The target is mycoredoxin from Actinomycetota.

Target sequence: MADAPPVTVYWRPGCGFCSSLFRSLERSELDFDRVDIWQDEDAAAFVRSVANGNETVPTVQVGDVALVNPTGRDVLAALAEAS

Starting minibinder sequence: HHMKVSEKKKERLFKALMKFHINYMKDNGFSDKEIKELREETMDEDVRGEVDEVAELVEMLDIISEDEAKEIIMRSYGKQGEQMLDIGLRVLNQ

Co-folded model of the target and the binder:
């Protein structure tokens, strides 16, 4: 029985890289949460904490690991490593 | 003096930025149907927003340097922001 780490995608409107990432992860049938950092200051602060003070999108948390502007492949690799 | 970016120039930029995103998606195995669906759902609107951001930075170049404009857009998009601005400079400086 596999316990998958949680996956959260930090995004905001007007981000084509975010839109293509969502579709890549959906194609892999990955469960993930999406958080709009323009509507959630704690989420924006988290992104700044992992992106050198910047609100860079998309940013993905896979368990304890944060990836800044990853591909879907990068996310899946991080997920496999954490499992 | 300012370079004002017309709506016609923004349309050229939209096509160029959309082509960049479409090529990325094709390289990642997206079908033409999936790309069309994503464009209808969210991508066209997202790229329109990106066009406005890039056009504003290009209009600011009589006040800030290209390096400063690159830094500004990289804060939002990382290294891919630099590519977006490079596309804007090529398309909008014609």
């Amino acid at each position: 029985m596999a316990d998958a780490p949680p996956v959260t995608v930090y995004w905001r409107p007007g981000c084509g890289f975010c839109s293509s990432l969502f579709r890549s992860l959906e194609r892999s049938e990955l469960d993930f949460d999406r958080v709009d950092i323009w509507q959630d200051e704690d989420a924006a602060a988290f992104v700044r904490s992992v992106a050198n003070g910047n609100e860079t999108v998309p940013t993905v948390q896979v368990g304890d690991v944060a990836l800044v502007n990853p591909t879907g492949r990068d996310v899946l690799a991080a997920l496999a490593e954490a499992s | 003096h300012h370079m004002k970016v017309s709506e016609k120039k923004k349309e050229r930029l939209f096509k160029a930025l959309m082509k960049f995103h479409i090529n990325y998606m094709k390289d990642n195995g997206f079908s033409d149907k999936e790309i069309k669906e994503l464009r209808e759902e969210t991508m066209d609107e997202d790229v329109r927003g990106e066009v406005d951001e890039v056009a504003e930075l290009v209009e600011m170049l009589d006040i800030i340097s290209e390096d400063e404009a690159k830094e500004i857009i990289m804060r939002s998009y990382g290294k891919q922001g630099e590519q977006m601005l490079d596309i804007g400079l090529r398309v909008l400086n014609q």

All structures and changes in binding described here are computed predictions, not laboratory measurements.

The first variant carries Q83→K in binder helix 5, and predicted affinity rises. Neither side chain holds a lasting contact with the target. The backbone of binder D27 gains a hydrogen bond to target R73, but the contacts do not show how the lysine helps. This variant becomes the parent, the best design so far and the basis for further substitutions.

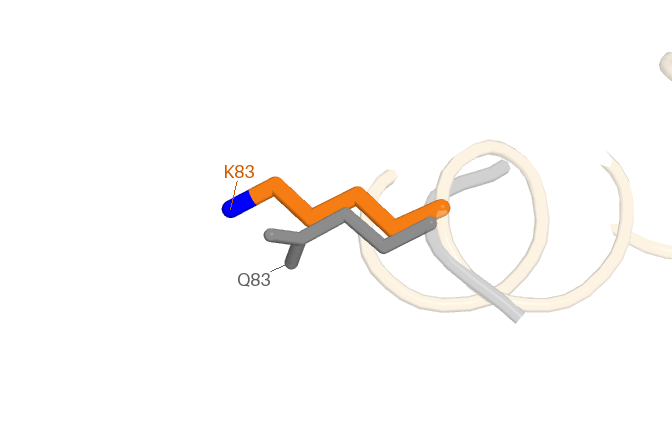
Q83→K, with no target residue near enough to draw; close-ups show the old side chain in gray, the new one in orange and target residues in blue. In every panel, a dashed line is a polar contact in that particular model; the discussion ignores those that don't recur across predictions.

With Y77→F in helix 4, predicted affinity rises again. The tyrosine hydrogen-bonds to target R12 and the G14 backbone, and rests against R12, C15 and F17. Phenylalanine gives up those hydrogen bonds and lies against R12, C15 and V57, keeping the backbone bond to N69. Binder D27 and N28 lose their links to target R73 and T71. A plain aromatic ring may suit this partly nonpolar site because it has no hydroxyl to strip of water. F77 is carried forward.

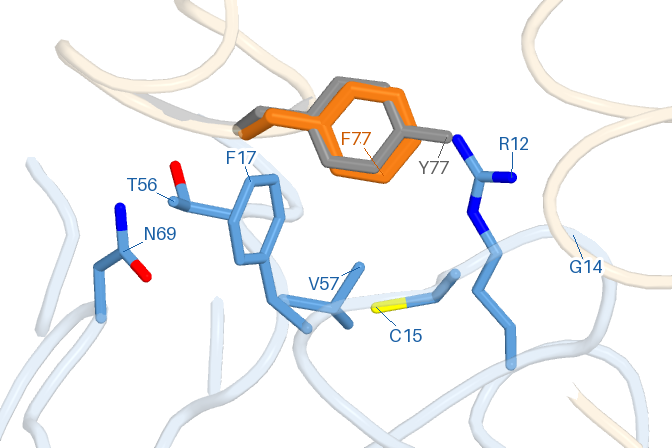
Y77→F with target R12, G14, C15, F17, T56, V57 and N69.

Combining H2→R, L38→V, A55→V and F77→Y lowers predicted affinity. Binder positions 2, near the N-terminus, and 55, in helix 3, stay off the interface. In helix 2, V38 touches target S19 and R23 where leucine touched S19 and S20. Y77 recovers its former contacts, while binder S76 loses its hydrogen bond to target R12. Undoing the previous gain is a plausible cause, though the other substitutions may contribute.

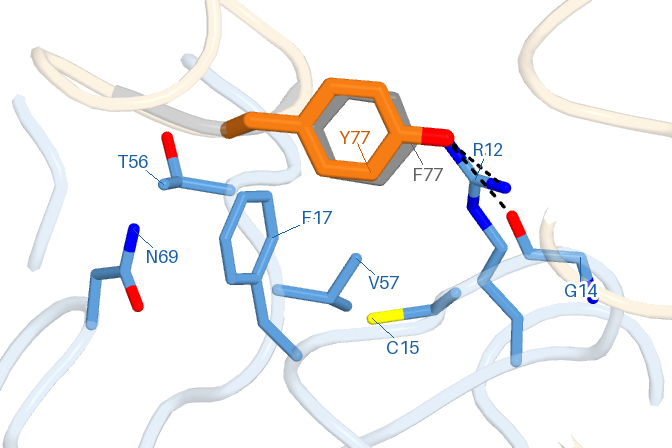
F77→Y with target R12, G14, C15, F17, T56, V57 and N69.

Q80→N in helix 5 leaves predicted affinity about the same. Both amides sit against target F17, so the extra length of glutamine appears unnecessary. The parent stays as it is.

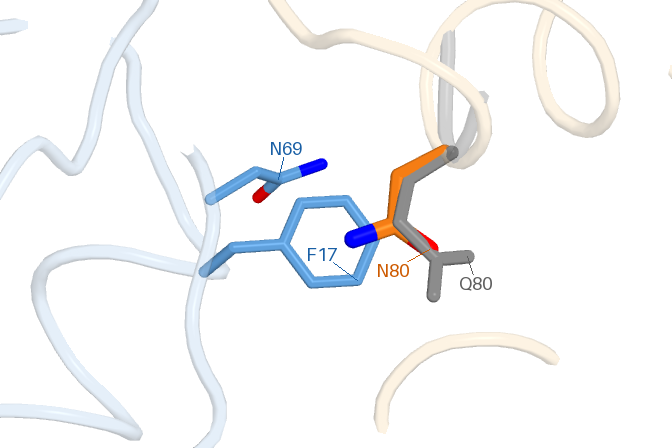
Q80→N with target F17 and N69.

For N23→Q in helix 1, the prediction is also essentially unchanged. Neither residue engages the target, so a longer side chain has little to act on, and N23 is retained.

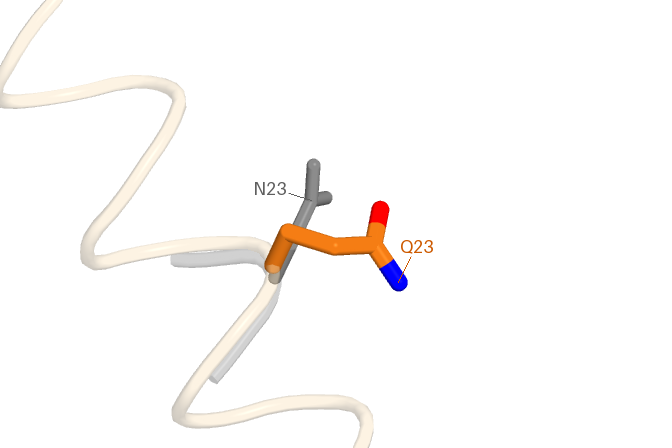
N23→Q, with no target residue near enough to draw.

S76→G in helix 4 makes little difference to predicted affinity. Glycine loses the serine's hydrogen bond to target R12 but preserves the backbone pairing with V57, which suggests that the hydroxyl is dispensable. The parent keeps serine.

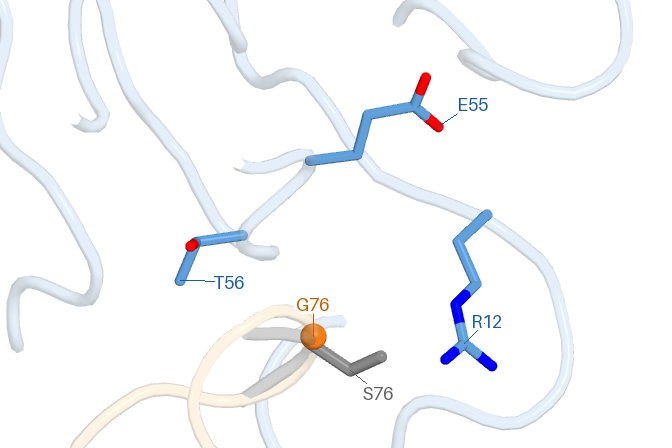
S76→G with target R12, E55 and T56.

After F20→V in helix 1, predicted affinity holds steady. The phenylalanine lies against target F17, which the shorter valine only grazes. Binder N28 also loses its backbone hydrogen bond to target R27, and binder E37 its salt bridge to R23. Other binder residues around F17 may make the ring partly redundant. The substitution is not kept.

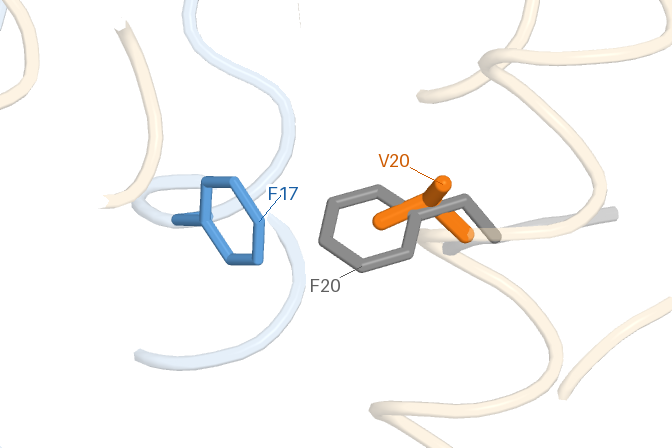
F20→V with target F17.

The next variant combines N28→Q, L38→V, G49→M and Q80→N, and predicted affinity rises. In helix 3, where glycine made no contact, M49 reaches target P13, G14 and W38. In helix 1, Q28 meets target T71 and gives up the backbone bond to R27. V38 trades target S20 for R23, and N80 stays against F17. Binder M43 adds a contact with target S19, while binder G29 loses its bond to R27 and D46 its contact with G16.

A flexible, nonpolar methionine is a good match for proline and tryptophan rings, and it favors a helix more than glycine does. M49 is therefore a likely contributor, but no variant isolates it. All four substitutions pass into the new parent.

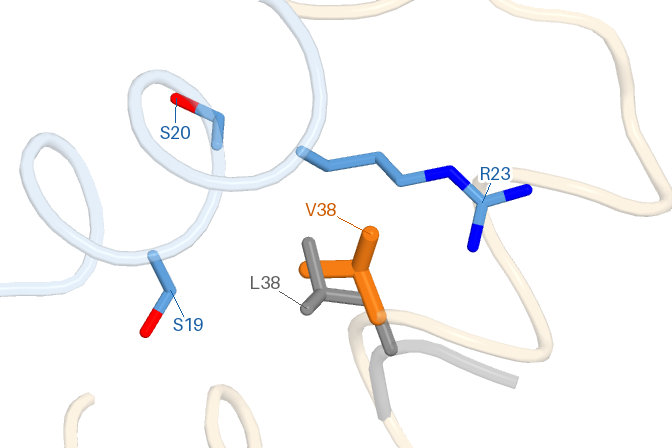
L38→V with target S19, S20 and R23.

N80→E produces no clear shift in predicted affinity. Glutamate contacts target F17 as asparagine does, so this helix 5 position seems to tolerate a negative charge without profiting from it. N80 remains.

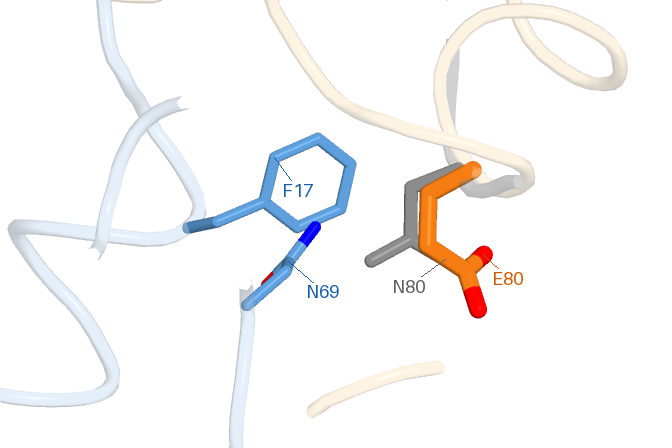
N80→E with target F17 and N69.

When E34→A, V38→A, T42→I and E50→Y are made together, predicted affinity falls sharply. The variant cannot be placed reliably on the target, so its contacts are unknown. In the parent, E34 in helix 2 forms a salt bridge with target R27, and V38 touches S19 and R23. Binder T42, in the following loop, hydrogen-bonds to target S19, and E50 in helix 3 to the G16 backbone. Removing these polar anchors together could explain the fall, as could crowding by the tyrosine, but their effects cannot be separated.

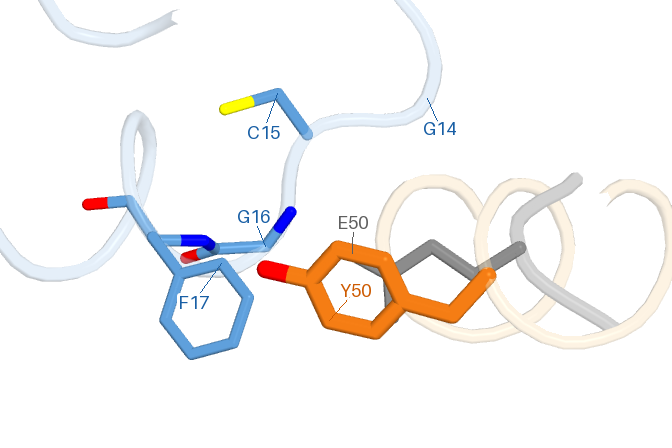
E50→Y, with the variant overlaid on the parent's pose, beside target G14, C15, G16 and F17.

A variant with F20→E, M74→L, S76→A and N80→Q shows a fall in predicted affinity. E20 no longer contacts target F17, although Q80 still does. L74 in helix 4 only brushes target T56, as methionine did, and A76 loses the bond to R12 while keeping the backbone pairing with V57. Since valine at 20 and glycine at 76 were tolerated, the cost may lie in placing a charge at 20, beside an aromatic patch, or in the combination.

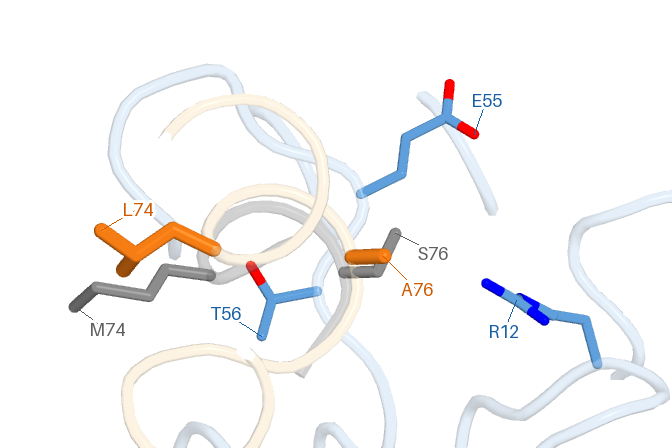
S76→A and M74→L with target R12, E55 and T56.

With Y24→H, E37→I, M49→R and S76→T, predicted affinity again falls. H24 in helix 1 keeps the tyrosine's contact with target F17. I37 in helix 2 cannot form the salt bridge to target R23, which binder E34 takes up. R49 touches target P13 and G14 but not W38, and T76 loses the hydrogen bond to R12. Binder D46 regains target G16, but binder R75 loses its backbone pairing with T56, and F77 its contact with R12. Poorer coverage of W38 and a disturbed helix 4 are both possible causes.

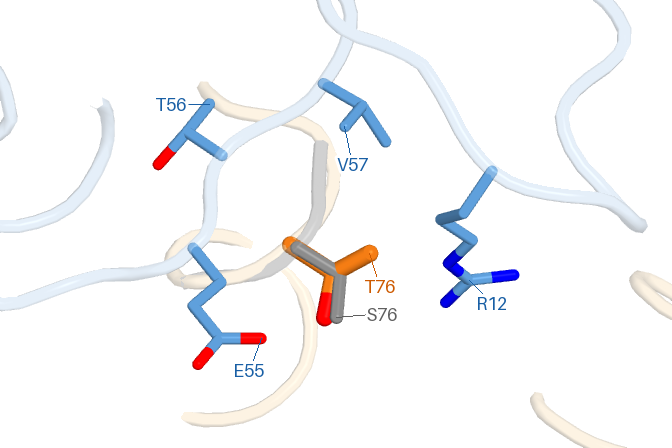
S76→T with target R12, E55, T56 and V57.

On its own, N80→Q leaves predicted affinity level with the parent's. The contact with target F17 persists, as it does for each polar side chain tried here, and the parent is unchanged.

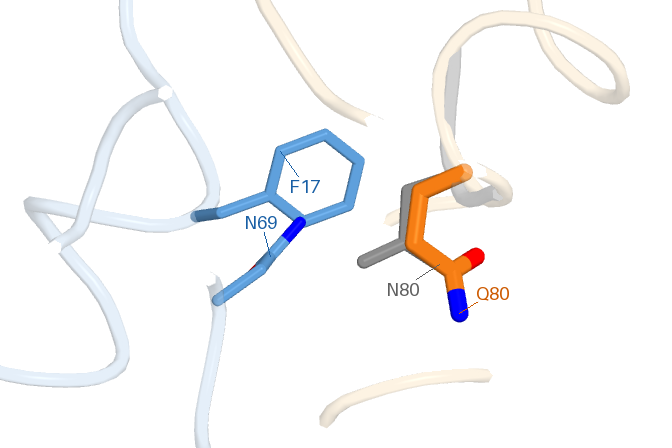
N80→Q with target F17 and N69.

G78→T, in the loop after helix 4, has no appreciable effect on predicted affinity. Glycine only skims target T56 and N69, whereas threonine hydrogen-bonds to N69. However, binder R75 loses its backbone pairing with T56, and F77 its backbone bond to N69. The gain and losses may cancel, and glycine stays.

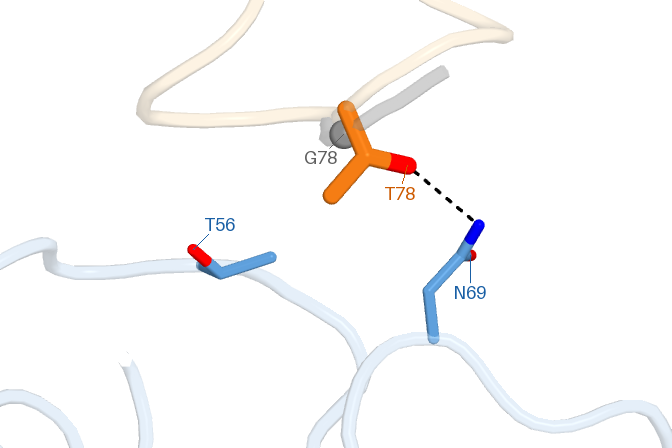
G78→T with target T56 and N69.

The set H21→W, G29→T, E37→Q and R75→S brings a large fall in predicted affinity. No dependable bound arrangement emerges, so only the parent's contacts can be read. There, H21 in helix 1 fits against target G16 and F17, and loop residue G29 lies just within reach of R27. Binder E37 pairs with target R23, while R75 in helix 4 rests on N54 and bonds through its backbone to T56. Tryptophan may be too bulky for the space at 21, and glutamine removes a complementary charge, but no single substitution can be blamed.

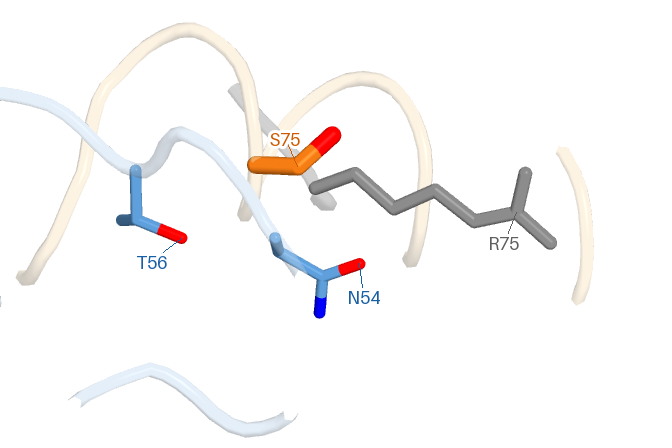
R75→S, with the variant overlaid on the parent's pose, beside target N54 and T56.

Introducing M43→G, E50→D, M74→F and S76→D reduces predicted affinity. In helix 3, G43 loses the methionine's contacts with target G16, S19 and S20. The shorter D50 loses the hydrogen bond to the G16 backbone and only approaches G14. F74 makes marginal contact with target N54 and T56. D76 forms a salt bridge with target R12, but binder E53 loses its own, so the charge pair is exchanged rather than added. Although binder D46 regains G16, the weaker hold of helix 3 is a reasonable explanation for the fall.

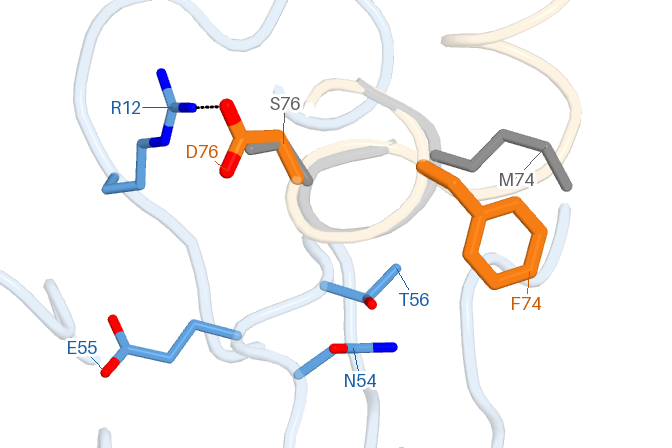
S76→D and M74→F with target R12, N54, E55 and T56.

R75→K in helix 4 leaves predicted affinity much as it was. Lysine preserves both the contact with target N54 and the backbone bonds to T56, which suggests that either long, basic side chain serves. R75 is retained.

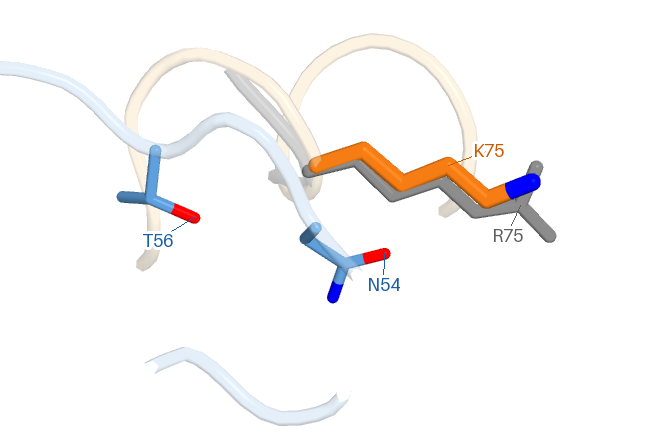
R75→K with target N54 and T56.

The best design overall carries N28→Q, L38→V, G49→M, Y77→F, Q80→N and Q83→K. Its predicted affinity is far above that of the starting design, and its interface is modelled with confidence.

Final sequence: HHMKVSEKKKERLFKALMKFHINYMKDQGFSDKEIKEVREETMDEDVRMEVDEVAELVEMLDIISEDEAKEIIMRSFGKNGEKMLDIGLRVLNQ

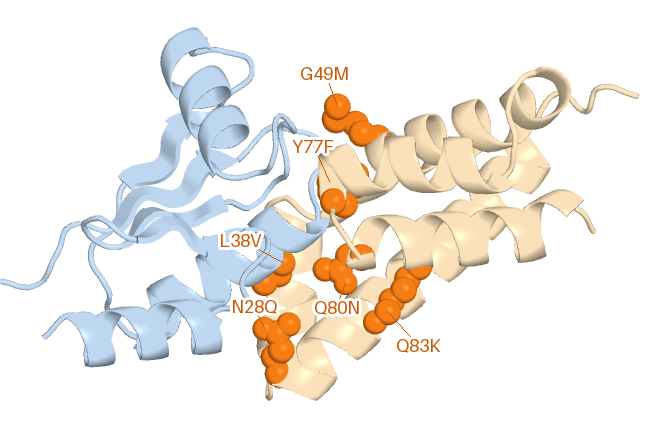
The final complex, with the target in pale blue, the binder in pale orange and side chains that differ from the start as orange spheres.

The predictions favor a binder that covers the target's surface around C15 and F17 with largely nonpolar side chains. The clearest preference is phenylalanine over tyrosine at binder position 77, which in the final model lies against target R12, C15, F17 and V57. Binder F20, H21, Y24, N80 and M84 also surround F17, with latitude for valine at 20 and glutamine or glutamate at 80. Methionines at 43 and 49 cover target G16, S19 and S20, and P13, G14 and W38, respectively, though neither was tested alone.

The favored design also pairs acids with the target's arginines: binder E53 with R12, E37 with R23 and E34 with R27. Binder D46 and E50 hydrogen-bond to the target backbone at G14 and G16, and T42 and D46 to S19. Binder positions 75 to 77 bond through their backbone to target T56, V57 and N69, with lysine tolerated at 75 and glycine at 76.

On evidence from combined substitutions, the predictions argue against removing several polar anchors at once, truncating M43, shortening E50, adding bulk at 21 or 50, or placing a charge at 20 or 49. An added hydrogen bond or salt bridge offers little predicted benefit when it displaces an existing one.